The target is an HTH LytTR-type domain-containing protein: MKFKLLINPKKDEFVQAQVHQENNFTQELKNFVLTNGNSNQLLVYDDKDAITLSLDEIALITIIDDKTYAICNDQKQYRIKKRIYQLAEELPKHFWRINKSSIVNRYQISRFEETQTAGVNIIMKNGLTDYVSRRCFAKIRKELS

The starting design is an 86-residue minibinder: ENNAALLIYIMKRAIQDAPNPEAFQQAMRVYRQLKAQDRALAERILRVFRRELQKSLKPRPGETEEQYRRRVRFVRQYIREAGAAL

A model of the two together, with the target as the first chain:
């Protein structure tokens, strides 16, 4: 079986296998692709309904009452059944940890704002706000330089 | 459908960011939306929010006297407005 990798950042990603018949290899490949192949999507829950959410729709991810939520650009909320530290490791680099409880999509940031006590708040394009811890702000400044 | 999580998040931010009238106004808008869907849940959340606002009247580390008085005036107004909304 020959392998060919095509890199085109402007087209949708897919995996295609040309085989003579379905077999154990094609079943394992299908399972691997369906489990691991959606790098721009996140499995979330609207009540009991599982849906896939585009990462582009997410403004921030935060902990509310010990549960992890994605809050979207339209302010809809979805439950994520992963811990915040798992998401911090798995999400693309444009998702920034800003404090112990929150991760933001940098492309959905409107601005940073200094507080009256010299702290830093982040203002999202959807109008939500959160604070940026000193440790996280130092990391963010290094990434921008 | 489930604006309760959003309301709790925004209310926590409104307390921590006081004085911030836009944060409080946003909390009240989401409260009214949730109240239209589930009155009992919305009112329970608002009662908790009022109690948390009362607790926030304590001085914070690093506040000057002027910062404290300004924040307390703002928070007292919010306690009244939240009570009227119940």

The site lies mostly on the target's strands, where Leu60, Ile64, Tyr69, Ile71 and Leu128 offer hydrophobic surface alongside polar Gln77, Thr129 and Asp130. The binder meets it with Ala5, Leu6, Ile8, Tyr9, Ile10 and Arg13 of helix 1, and its N-terminal loop lies near target Asp46 and Gln77. All structures and binding effects here are computed predictions, not measurements.

The starting design is the current lead, and each variant is compared with the lead of the moment. For N3D, predicted binding is lower. Binder Asn3, in the N-terminal loop, only grazes target Gln77. That light contact hardly explains the loss, and the aspartate variant has no reliable pose to inspect.

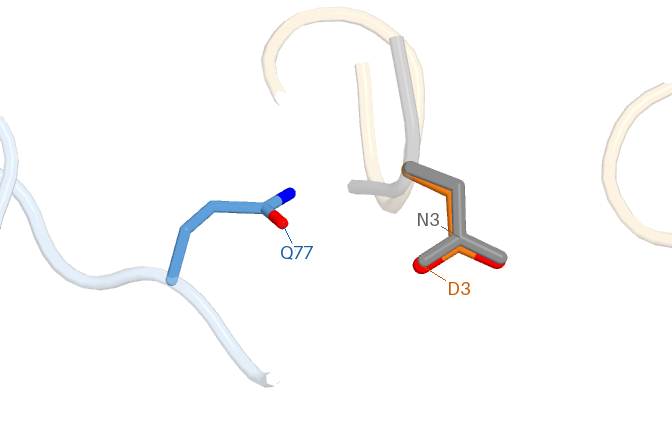
N3D beside target Gln77, with the old side chain gray, the new one orange and target residues blue. Only one of the repeated predictions is pictured each time, with dashes for its possible hydrogen bonds; only those that persist from model to model count as bonds in the text.

Were the binder to take on R70K, the expected result would be essentially no change in binding. Arg70 on helix 4 brushes target Gln116, while lysine keeps the charge but finds no lasting partner. There seems little to lose here, and the lead stays.

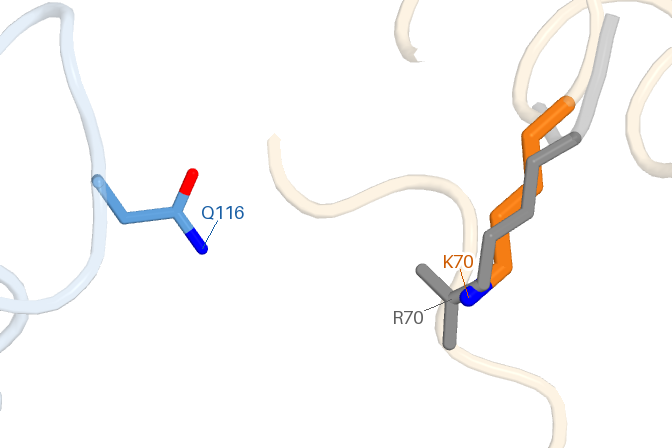
R70K beside target Gln116.

If I had to sum up the prediction for L6S/R13I, it'd be much worse. Binder Leu6 rests against target Gln75, Gln77 and Leu128, while Arg13 lies along target Thr129 and forms a salt bridge with Asp130. Serine gives up hydrophobic bulk and isoleucine gives up the charge. Either could explain why this design cannot be placed with confidence.

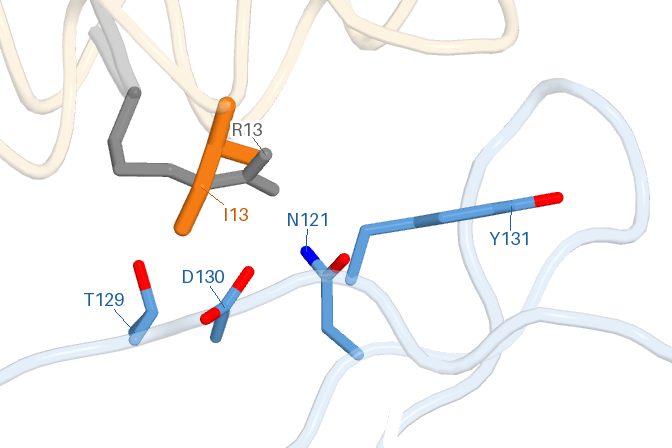
R13I with target Asn121, Thr129, Asp130 and Tyr131.

With R13N/Q26I, modelled affinity falls. Asparagine is short and neutral, so it cannot reproduce Arg13's salt bridge to target Asp130. Binder Gln26, on helix 2, only skims target Gln75, Gly127 and Leu128. The salt bridge is a natural suspect, but the new pose is uncertain and both mutations may contribute.

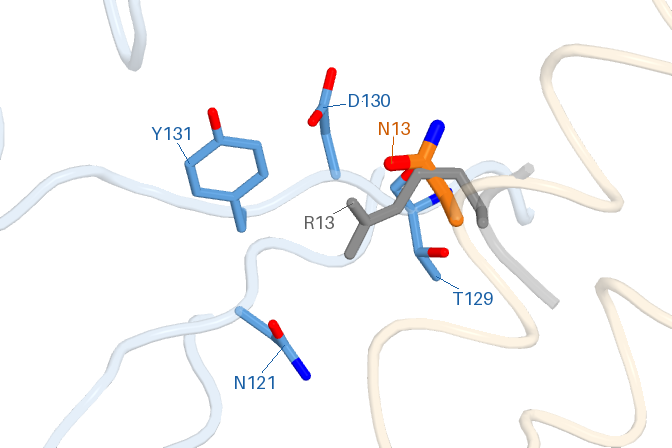
R13N with target Asn121, Thr129, Asp130 and Tyr131.

For E1Q, predicted binding is much higher. Binder Glu1 puts a negative charge close to target Asp46, and glutamine has a similar shape without that charge. It makes no persistent contact in this model, so the gain probably comes from relieving repulsion. This design becomes the current lead.

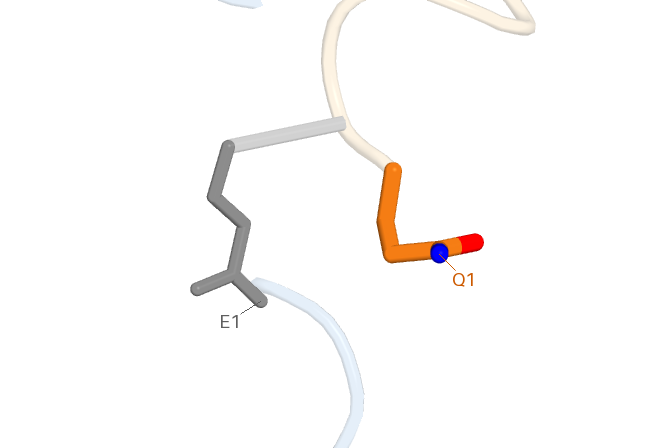
E1Q, with no target residue near enough to draw.

Were the lead to take on Y9H/I10H, the result would be a large predicted loss of binding. Binder Tyr9 nestles among target Leu60, Thr62, Ile64, Ile71 and Leu128, and hydrogen bonds to Asp130 and the Thr129 backbone. Binder Ile10 also covers target Leu128. Polar histidines presumably suit this greasy patch poorly, and no dependable pose emerges.

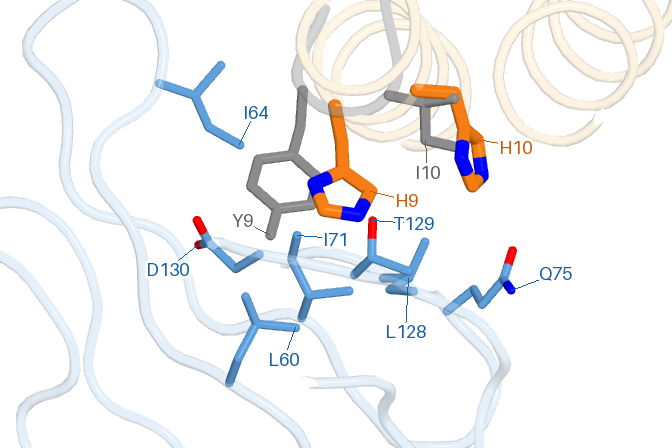
Y9H/I10H with target Leu60, Ile64, Ile71, Leu128 and Asp130.

Summed up briefly, N2S/L6N is computed to be far worse. Binder Asn2 has only a glancing contact with target Gln77. Leu6, in the current lead, adds a backbone hydrogen bond to that same glutamine on top of its side-chain packing. I suspect the loss of leucine's nonpolar surface, though the paired mutations and an unresolved pose leave that unproven.

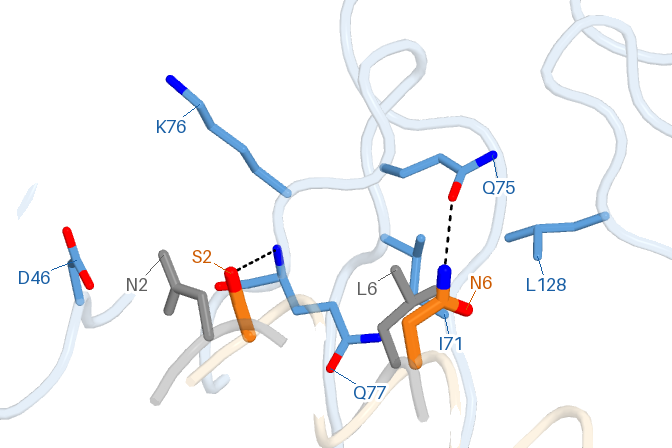
N2S/L6N with target Gln75, Lys76, Gln77 and Leu128.

With Y9N, predicted affinity falls sharply. This single mutation isolates the binder's tyrosine. Asparagine can form hydrogen bonds, but it has no ring to fill the space among target Leu60, Ile64, Ile71 and Leu128, and probably lacks the reach for Thr129 and Asp130. The binder no longer settles into a credible position.

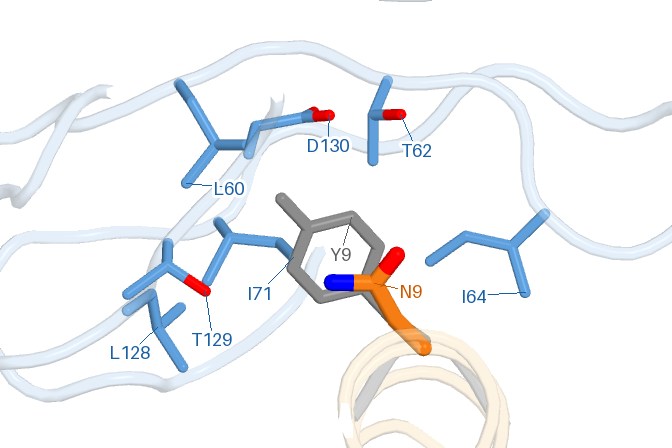
Y9N with target Leu60, Thr62, Ile64, Ile71, Leu128, Thr129 and Asp130.

For N3I/Y9A, computed binding is far lower. Isoleucine replaces the loop amide near target Gln77, and alanine removes both the ring and the hydroxyl of binder Tyr9. The placement is again unreliable. Given Y9N, losing the tyrosine is probably enough to account for this, and N3I's share is unknown.

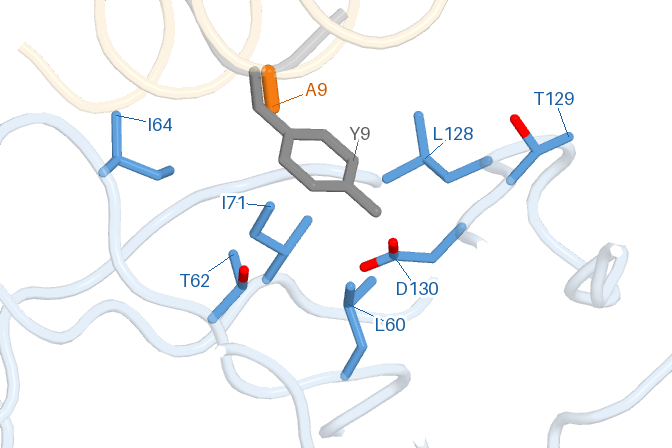
Y9A with target Leu60, Thr62, Ile64, Ile71, Leu128, Thr129 and Asp130.

Were the lead to take on A5I/V48R, the expected result would be an improvement in binding. Binder Ala5 already touches target Ile64 and Tyr69, and the larger isoleucine keeps both while reaching Gln77. On helix 3, Val48 has no stable partner, whereas Arg48 forms a salt bridge with target Asp65. Binder Arg13 also gains a hydrogen bond to target Ser102. Fuller packing and charge pairing could each help, and both mutations carry forward.

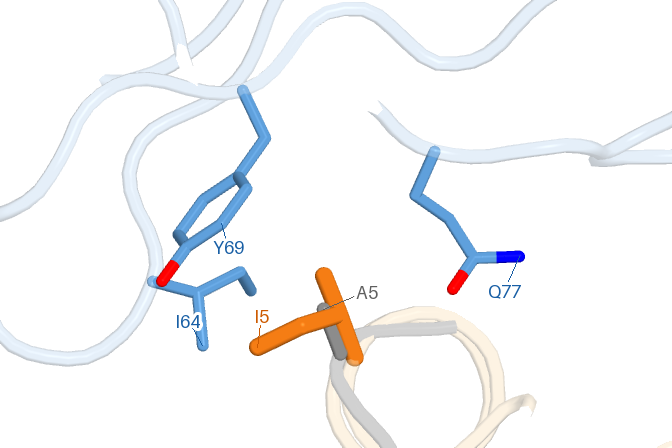
A5I with target Ile64, Tyr69 and Gln77.

In a word, the prediction for Q1T/I5L is worse. In the current lead, Gln1 hydrogen bonds to the backbone of target Gln77, a residue the shorter threonine scarcely reaches. Leu5 keeps target Ile64 and Tyr69 but lets go of Gln77, which also loses its hydrogen bond from binder Asn3 and its packing with Leu6. New hydrogen bonds, from the binder's Asn2 backbone to target Gln77 and from binder Gln26 to the target's Gly127 backbone, apparently don't compensate.

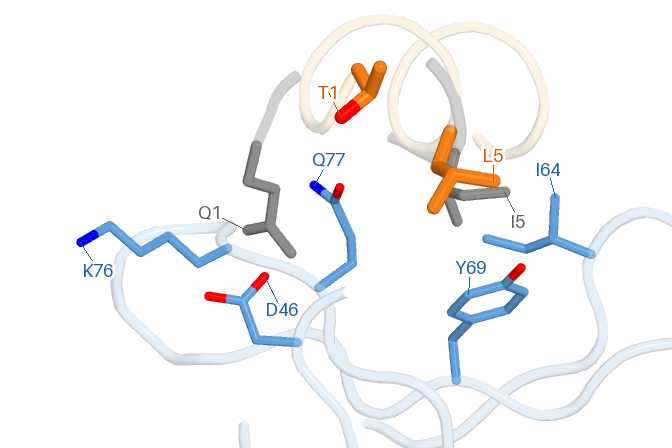
Q1T/I5L with target Asp46, Ile64, Tyr69, Lys76 and Gln77.

With L6Q/R48F, modelled affinity drops steeply. Glutamine puts a polar amide where binder Leu6 meets target Leu128, and phenylalanine cannot keep Arg48's salt bridge to target Asp65. There is no trustworthy pose. Each polar replacement of Leu6 fares badly, though always in company with another mutation.

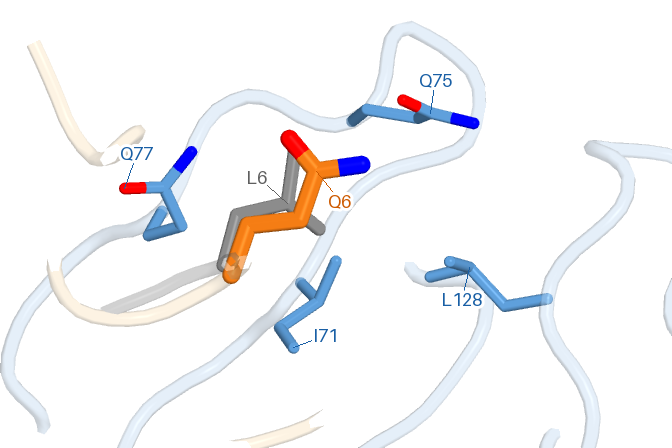
L6Q with target Ile71, Gln75, Gln77 and Leu128.

For N3K/I8E, predicted binding is lower. Lys3 gives up Asn3's hydrogen bond to target Gln77, and binder Leu6 slips off that residue too. Glu8 still leans on target Ile64, but it brings negative charge near Asp65, whose salt bridge with binder Arg48 disappears. Repulsion is a plausible contributor. Binder Gln1 gains packing with target Lys76, and the Asn2 backbone bonds to target Gln77, without rescuing the design.

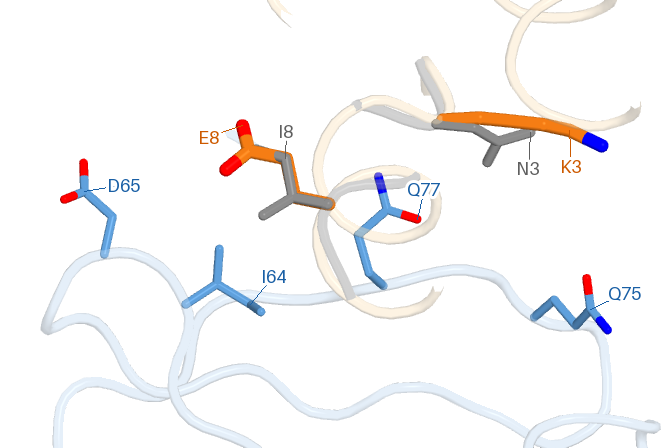
N3K/I8E with target Ile64, Asp65, Gln75 and Gln77.

Were the lead to take on Q26V, the computed result would be a loss of binding. The shorter, nonpolar valine loses Gln26's faint contacts with target Gln75, Gly127 and Leu128. Elsewhere, binder Arg13 loses its hydrogen bond to target Ser102, while Gln1 picks up target Lys76. These small shifts don't clearly explain the outcome.

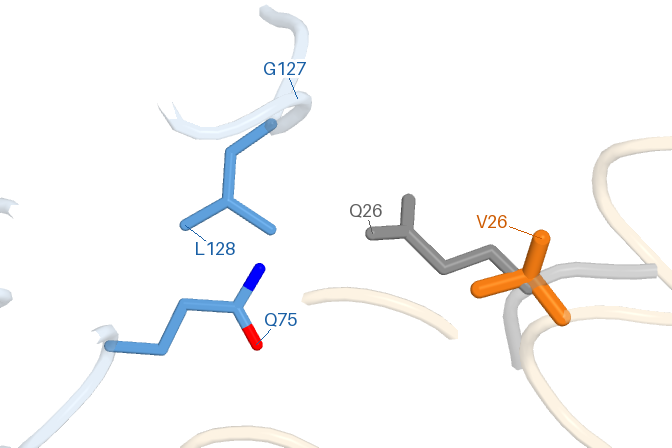
Q26V with target Gln75, Gly127 and Leu128.

My short verdict on Q1G/L41E, as modelled, is much worse. Glycine loses Gln1's hydrogen bond to the target's Gln77 backbone and merely brushes Asp46. Binder Asn3 and Leu6 also lose their hold on target Gln77, perhaps because the terminus is more flexible. Binder position 41, on helix 3, has no sustained target contact as leucine or glutamate, but the new charge could affect the fold, so I can't blame glycine alone.

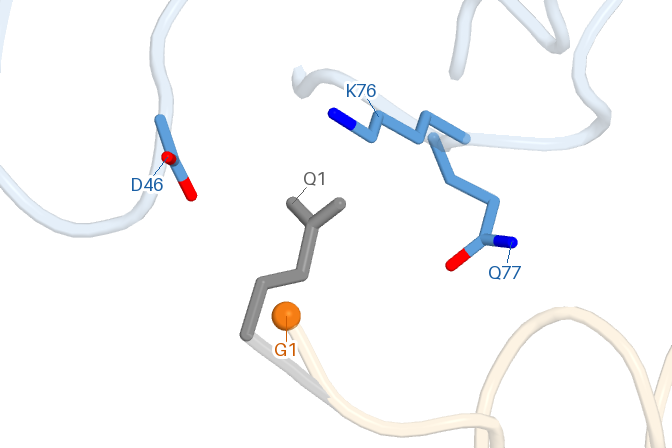
Q1G with target Asp46, Lys76 and Gln77.

With I8K/A23I, predicted affinity rises. Lysine's long carbon chain preserves Ile8's packing against target Ile64, and its amine adds a salt bridge to Asp65. That fits the charge argument for I8E, although neither mutation is tested alone. On helix 2, Ile23 just reaches target Thr129, where alanine has no regular contact. Binder Arg13 trades its salt bridge with target Asp130 and its bond to Ser102 for hydrogen bonds to the Thr129 side chain and backbone. The binder's Leu6 backbone also bonds to target Gln77. Both mutations are kept.

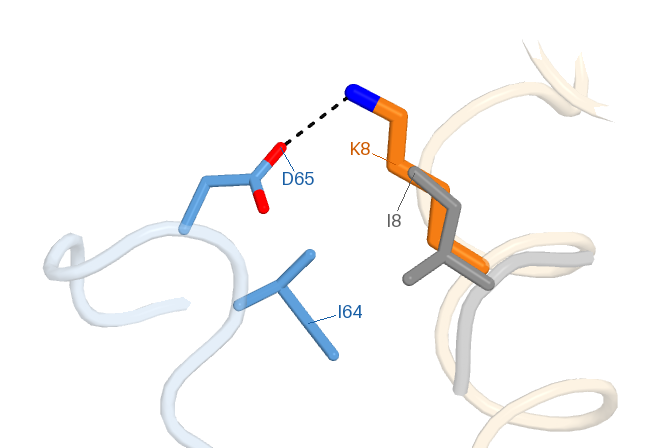
I8K with target Ile64 and Asp65.

The best design overall is E1Q/A5I/I8K/A23I/V48R, which has a confidently modelled interface and is predicted to bind far better than the start: QNNAILLKYIMKRAIQDAPNPEIFQQAMRVYRQLKAQDRALAERILRRFRRELQKSLKPRPGETEEQYRRRVRFVRQYIREAGAAL

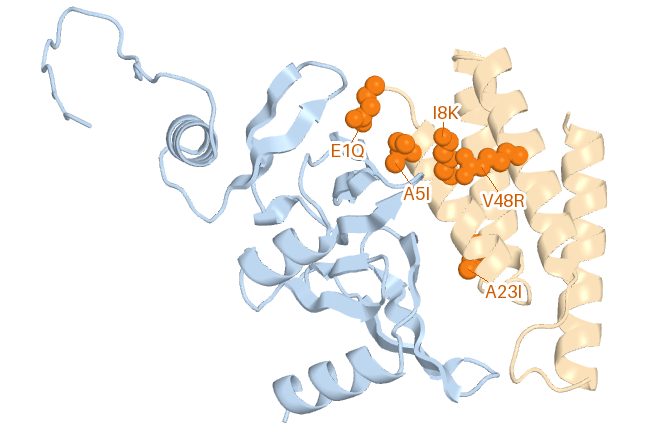
The final complex, with the target pale blue, the binder pale orange and side chains that differ from the start as orange spheres.

For this target, the predictions favor a helix anchored by Tyr9, whose ring sits in the hydrophobic patch while its hydroxyl reaches target Thr129 and Asp130. Around it they favor aliphatic side chains: binder Ile5 against target Ile64 and Tyr69, and Leu6 and Ile10 against target Leu128. At the edges, they prefer long positive side chains at binder positions 8 and 48 facing target Asp65, arginine at 13 beside target Thr129 and Asp130, and neutral amides at 1 and 3 to hydrogen bond with target Gln77.

They disfavor acidic residues at binder positions 1, 3 and 8, small or polar substitutes at 6 and 9, and branched hydrophobics in place of Gln26. Single mutations support the preferences at positions 1, 3, 9 and 26, while the rest are inferred from paired mutations and their contacts.